Our target is a bacterial DUF4160 domain-containing protein, or one domain of it: MPRISMFFGIVVYMYYDDHKPPHFHASYEGLEAMFDFEGNLIKGFMLIRAQKLIKEWCSLHKKELKENWESARESKPLNWVEPLR

We begin with this 68-residue minibinder: DRLIIEILRRFIERLDRNIHRNLLRLQRYYREQGSEDRFDSIASYAQQVMNRLQESFDEFEDAMLRLQ

Co-folded model of the target and the binder:
């Protein structure tokens, strides 16, 4: 599974040819969840601190997330997205 | 007051960790029974409750800062 970013112990990744709607996966401290590109949790469960960091990150990188989603559906290489600072 | 806000923030953070630790234990239980779909429903509801609590606290914190 290709990782597309990493920050504050959060690993963000996206699967090739994944199911709609558009989403990414994040893991933190043994928890895993799926998020939309607004940073809303859509499946799983995640610590509130990680959810807040993910939401902030999404607000900065929504375009890159959309581009990676389209690339993943076309089996093209994904780009690393700048980590949250 | 900042002390009260910090006490509540620490309490909410501990509650969040406790709920998620128990959700992981519950997930293992349902997975072993082949009922992970039921766990997903329970976890979704629990996550919604925690998210609403956090939203309420954030509103409280904002209100307290505006009163200063």
């Amino acid at each position: 599974m290709p990782r597309i970013s990493m920050f504050f112990g959060i690993v963000v990744y996206m699967y090739y040819d994944d199911h709609k709607p558009p989403h990414f996966h994040a893991s933190y401290e043994g928890l895993e969840a799926m998020f939309d590109f607004e940073g809303n949790l859509i499946k799983g469960f995640m610590l509130i601190r990680a959810q807040k960091l993910i939401k902030e990150w999404c607000s900065l990188h929504k375009k890159e997330l959309k581009e990676n989603w389209e690339s993943a559906r076309e089996s093209k290489p994904l780009n690393w997205v700048e980590p949250l600072r | 007051d900042r002390l009260i806000i910090e006490i509540l923030r620490r309490f909410i953070e501990r509650l969040d960790r406790n709920i998620h630790r128990n959700l992981l234990r519950l997930q293992r239980y349902y997975r072993e029974q082949g009922s992970e779909d039921r766990f997903d429903s329970i976890a979704s509801y629990a996550q919604q409750v925690m998210n609403r609590l956090q939203e309420s606290f954030d509103e409280f914190e904002d209100a307290m800062l505006r009163l200063q």

The site is mostly loop. One stretch of the target runs from Leu41 through Lys43, Gly44, Phe45, Met46 and Leu47, then enters a helix carrying Ile48, Gln51 and Lys52. Beside it lie the target's Glu29, Gly30 and Leu31. The binder lays two helices across this surface.

We compare each variant with the reference, meaning the best design so far. All the structures and binding effects here come from computation rather than measurement.

## Variant 1: L23D

Let's start in the binder's first helix, where Leu23 rests against the target's Phe45. With L23D, the design ranks lower. No reliable binding pose emerges, plausibly because a charged carboxylate is a poor partner for an aromatic ring.

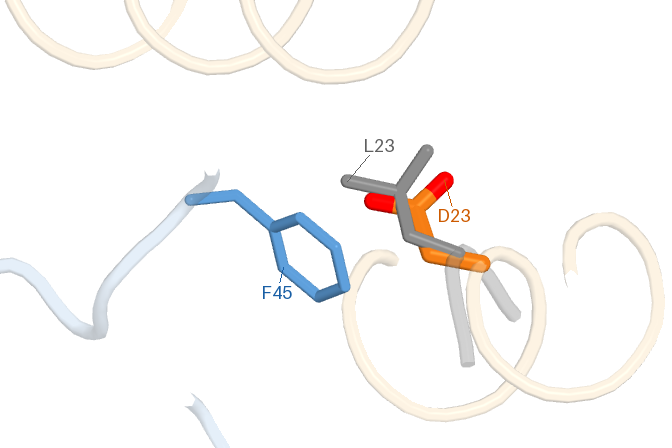
L23D beside the target's Phe45, with the old side chain gray, the new one orange and target residues blue. Only one of the repeated predictions is pictured each time, with dashes for its possible hydrogen bonds; the discussion ignores those that don't recur across predictions.

## Variant 2: Q54W

On the binder's second helix, Gln54 touches the target's Ile48 and Lys52. Q54W is predicted to be damaging, and the binder's placement becomes uncertain. Tryptophan may be too bulky for this spot.

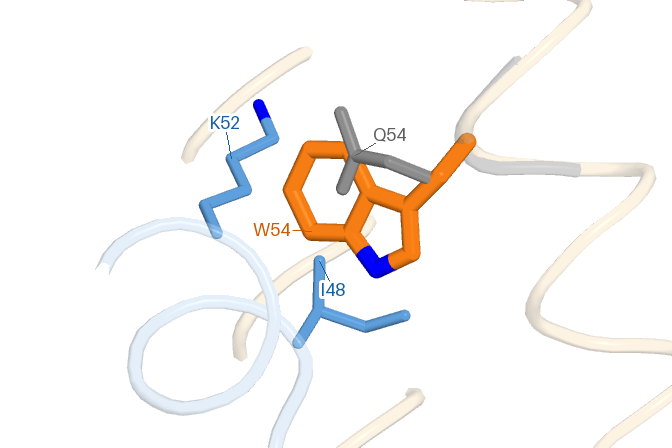
Q54W overlaid on the reference pose, with the target's Ile48 and Lys52.

## Variant 3: L23G

L23G removes the binder's leucine side chain from beside the target's Phe45. Predicted binding is weaker, with no dependable pose. Glycine can loosen a helix, but since aspartate also ranks lower, the simplest shared explanation is lost hydrophobic contact.

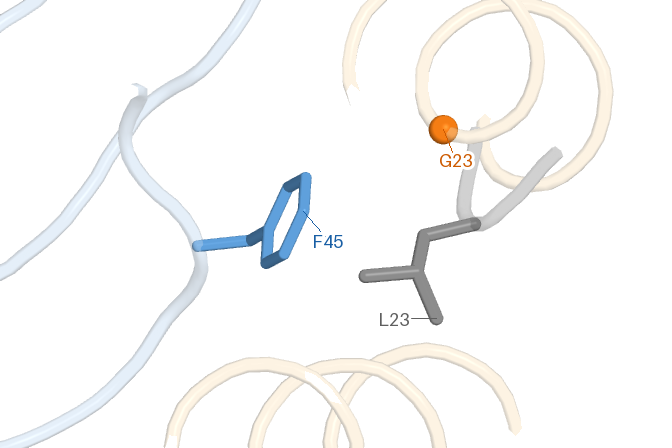
L23G next to the target's Phe45.

## Variant 4: Q47I

Now take Gln47, in the binder's second helix. It lies against the target's Leu41 and Phe45 and hydrogen-bonds to the backbone of Met46. The Q47I variant ranks lower and cannot be placed with confidence. Isoleucine's side chain cannot make that hydrogen bond, which may be the cost.

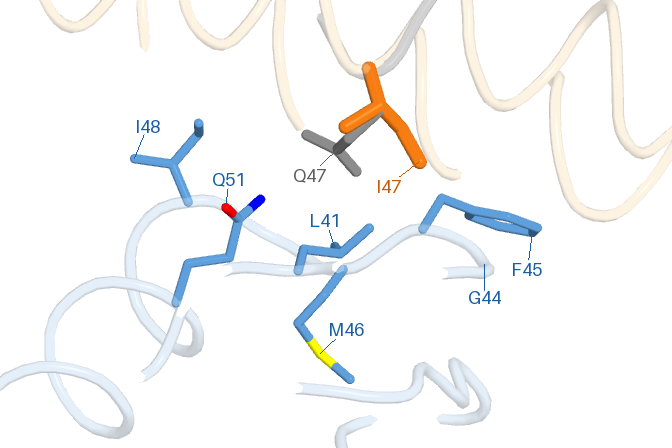
Q47I overlaid on the reference pose, with target residues including Leu41, Phe45 and Met46.

## Variant 5: D16I

The binder's Asp16, in the first helix, touches the target's Leu47 and Ile48 and hydrogen-bonds to the Ile48 backbone. D16I weakens predicted binding and leaves the pose in doubt. Although the neighbours are hydrophobic, the backbone bond seems to matter more than an oily side chain.

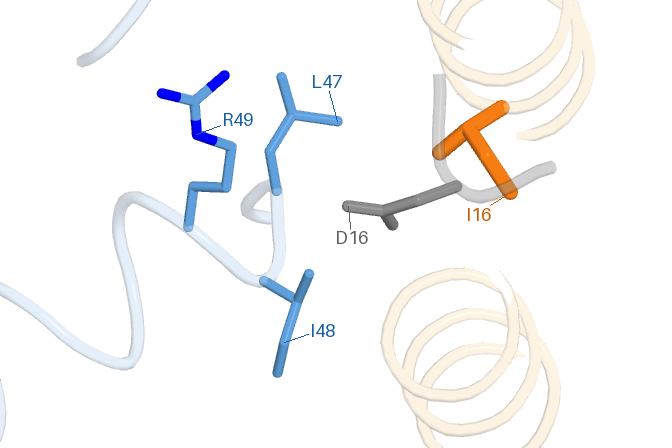
D16I with the target's Leu47, Ile48 and Arg49.

## Variant 6: Q47W

Q47W puts a large aromatic ring where the binder's glutamine meets the target's Leu41, Phe45 and Met46. The mutation is predicted to be damaging, and no convincing complex results. As with isoleucine, hydrophobic surface apparently cannot replace glutamine's fit and hydrogen-bond geometry.

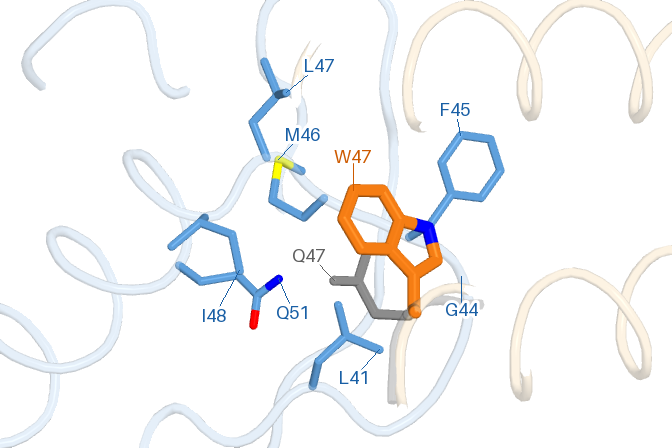
Q47W on the reference pose, among target residues including Leu41, Phe45 and Met46.

## Variant 7: L53I

Leu53, in the binder's second helix, has no lasting contact with the target, and L53I moves a branch in its side chain. This variant ranks far higher and becomes the reference.

Ile53 makes no lasting contact either, but the pose shifts. The binder's Ile19 now meets the target's Phe45. Its His20 lies against the target's Glu29 and hydrogen-bonds to that backbone, giving up the bond to Met46. Its Arg17 loses a salt bridge to the target's Glu29 and a contact with Leu47. Perhaps isoleucine changes how the helices sit together, though the contacts do not establish a cause.

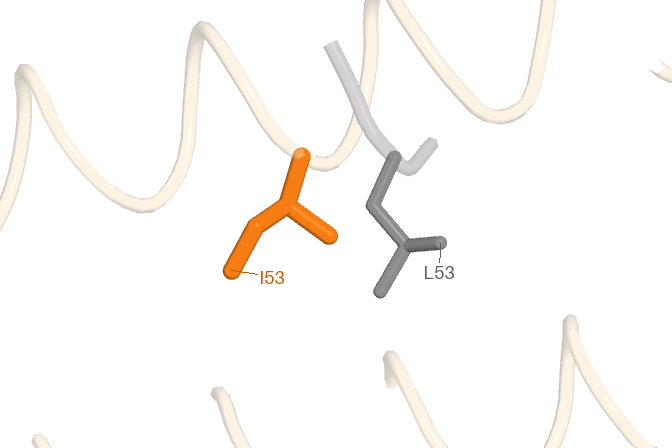
L53I, with no target residue near enough to draw.

## Variant 8: S44D

With Ile53 in place, we turn to the binder's Ser44, in the second helix, which hydrogen-bonds to the backbone of the target's Gly44. S44D gives stronger predicted binding, so the reference now carries both mutations. Asp44 keeps the backbone bond and adds a salt bridge to the target's Lys43, the likely source of the gain.

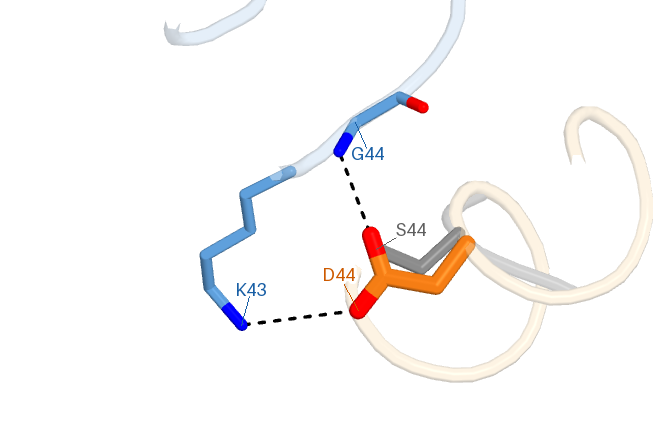
S44D with the target's Lys43 and Gly44.

## Variant 9: D58E

The binder's Asp58, in the second helix, pairs with the target's Lys52 in the starting design but has no regular partner in the reference. D58E leaves the ranking about the same and is not kept. The longer acid finds no steady partner either.

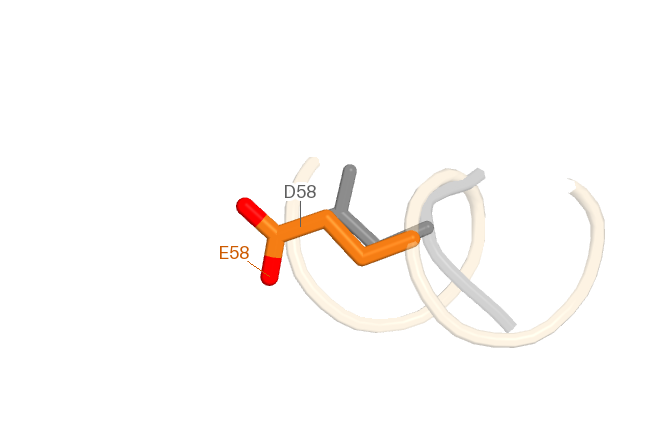
D58E, with no target residue in drawing range.

## Variant 10: M50R

Met50, on the same binder helix, leans on the target's Phe45. With M50R, the design ranks lower. Yet arginine keeps that contact, reaches the target's Ile48 and hydrogen-bonds to its Met46 backbone. Partly burying a charge among hydrophobic residues may cost more than those contacts repay.

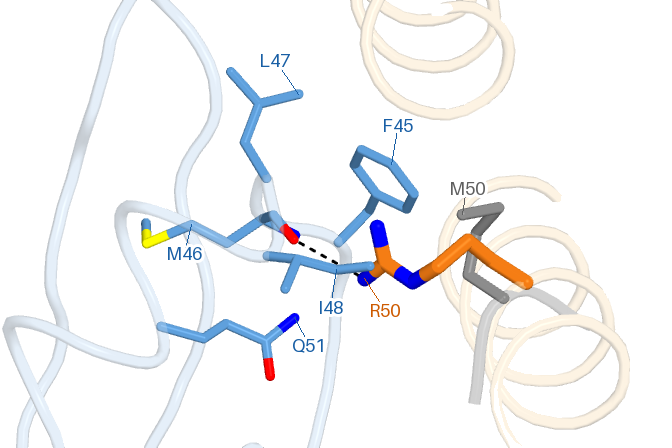
M50R with target residues including Phe45, Met46 and Ile48.

## Variant 11: Q27K

In the binder's first helix, Gln27 only grazes the target's Gly30 and Leu31. Q27K is predicted to be tolerated, with no real gain, so the reference stays. Lysine hydrogen-bonds to the Gly30 backbone, while the binder's Ala43 loses touch with the target's Gly44. The two changes may cancel.

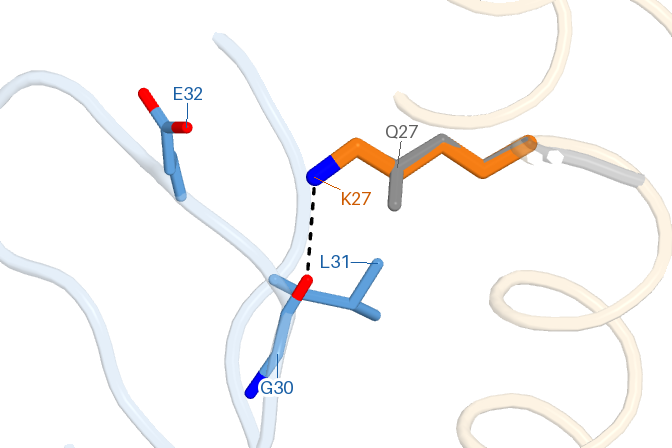
Q27K with the target's Gly30, Leu31 and Glu32.

## Variant 12: Q54Y

In the reference, the binder's Gln54 just brushes the target's Ile48. Predicted binding is far weaker with Q54Y, and the pose is unresolved. Together with the tryptophan result, this suggests that a large ring fits poorly here.

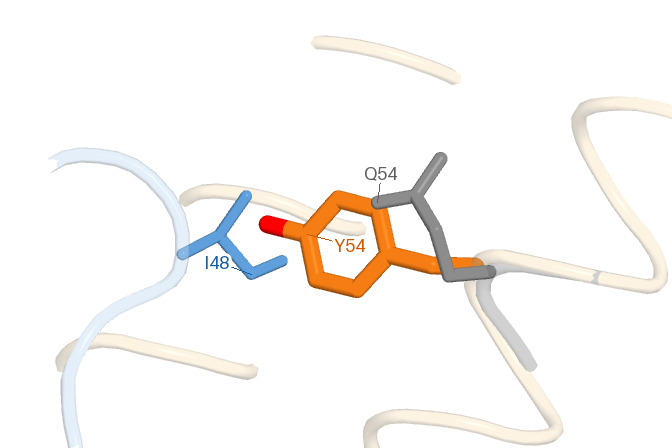
Q54Y overlaid on the reference pose, beside the target's Ile48.

## Variant 13: A63R

Ala63 sits late in the binder's second helix, with no persistent target contact. A63R is predicted to be very damaging. Arginine gains no target partner, and the binder's Ala43 loses its contact with the target's Gly44. That hardly explains so large a drop, and an effect on the binder's own fold is only a guess.

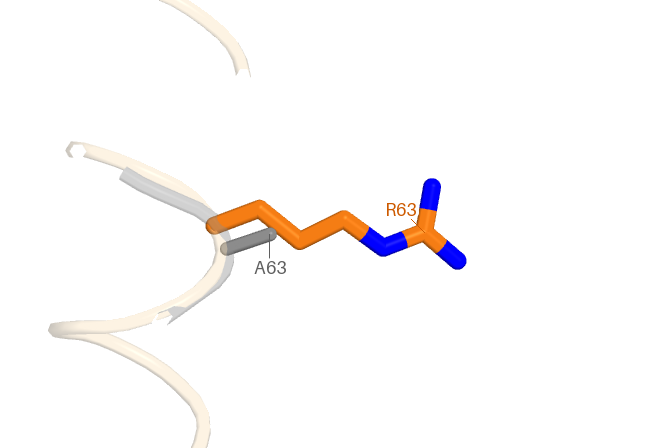
A63R, with the reference binder overlaid on the new pose and no target residue close enough to show.

## Variant 14: Q48A

Q48A trims the binder's Gln48, a second-helix residue that does not steadily engage the target. The variant ranks about level, and the reference stands. Alanine is just as uninvolved, so the longer side chain appears dispensable.

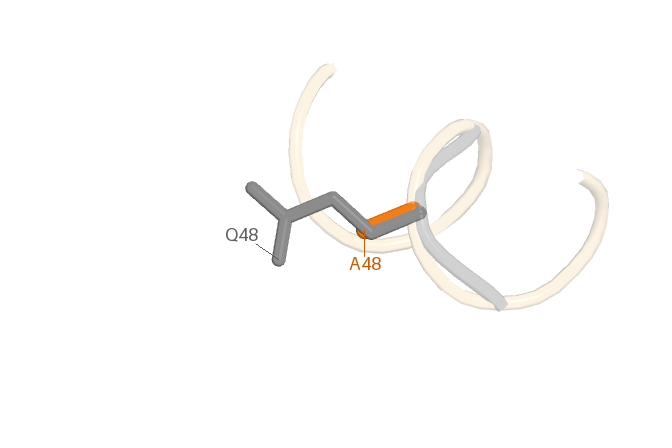
Q48A, with no target residue nearby to draw.

## Variant 15: S35A

Ser35 lies in the loop between the binder's helices, without a stable target contact. Predicted binding is essentially unchanged by S35A, which is not carried forward. Alanine also stays out of the interface, probably explaining the indifference.

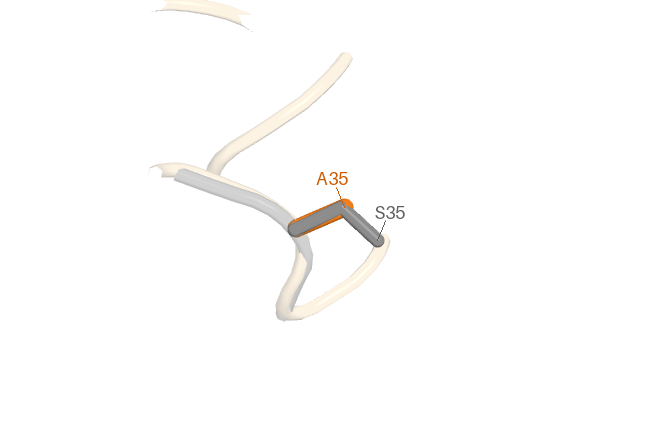
S35A, with no target residue close enough to appear.

## Variant 16: Q47V

The binder's Gln47 still touches the target's Leu41 and Phe45 and bonds to the Met46 backbone, and in this reference it also hydrogen-bonds to the target's Gln51. Q47V ranks far lower, with no trustworthy pose. Valine is short and nonpolar, which fits our earlier inference that glutamine's reach and amide matter.

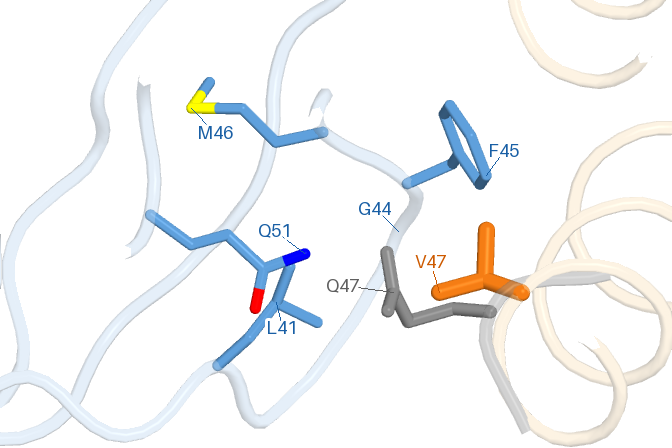
Q47V on the reference pose, with target residues including Phe45, Met46 and Gln51.

## Variant 17: I19Y

Ile19, in the binder's first helix, sits against the target's Phe45. I19Y makes predicted binding much weaker, and the binder has no well-defined placement. Tyrosine likely crowds a space that suits a smaller aliphatic side chain.

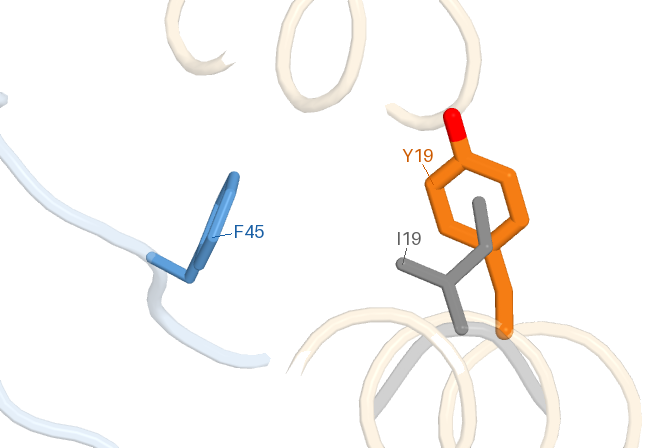
I19Y beside the target's Phe45.

## What the predictions favor

The best design carries L53I and S44D and ranks far higher than the start: DRLIIEILRRFIERLDRNIHRNLLRLQRYYREQGSEDRFDSIADYAQQVMNRIQESFDEFEDAMLRLQ

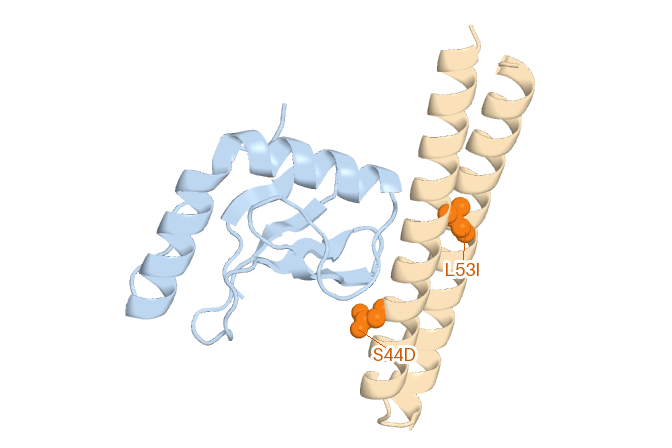
The final complex, with the target pale blue, the binder pale orange and the L53I and S44D side chains as orange spheres.

So what does this target want? In this confidently modelled interface, its Phe45 is surrounded by the binder's Ile19, Leu23, Ala46, Gln47 and Met50, while the binder's Leu23 and Leu24 cover the target's Leu31. The predictions favor medium-sized hydrophobic side chains at binder positions 19, 23 and 50.

They also favor polar residues that reach the target's exposed backbone. The binder's Asp16 bonds to the target's Ile48, His20 to Glu29, Asp44 to Gly44 and Gln47 to Met46, though no variant tests His20. An aspartate at binder position 44 also pairs with the target's Lys43, and isoleucine at binder position 53 appears to help indirectly.

On the binder, the predictions argue against charge or glycine at 23, arginine at 50, large rings at 19 and 54, and hydrophobic replacements for Asp16 or Gln47. They tolerate the changes tried at 27, 35, 48 and 58, but strongly disfavor arginine at 63, so even a position outside the interface can matter.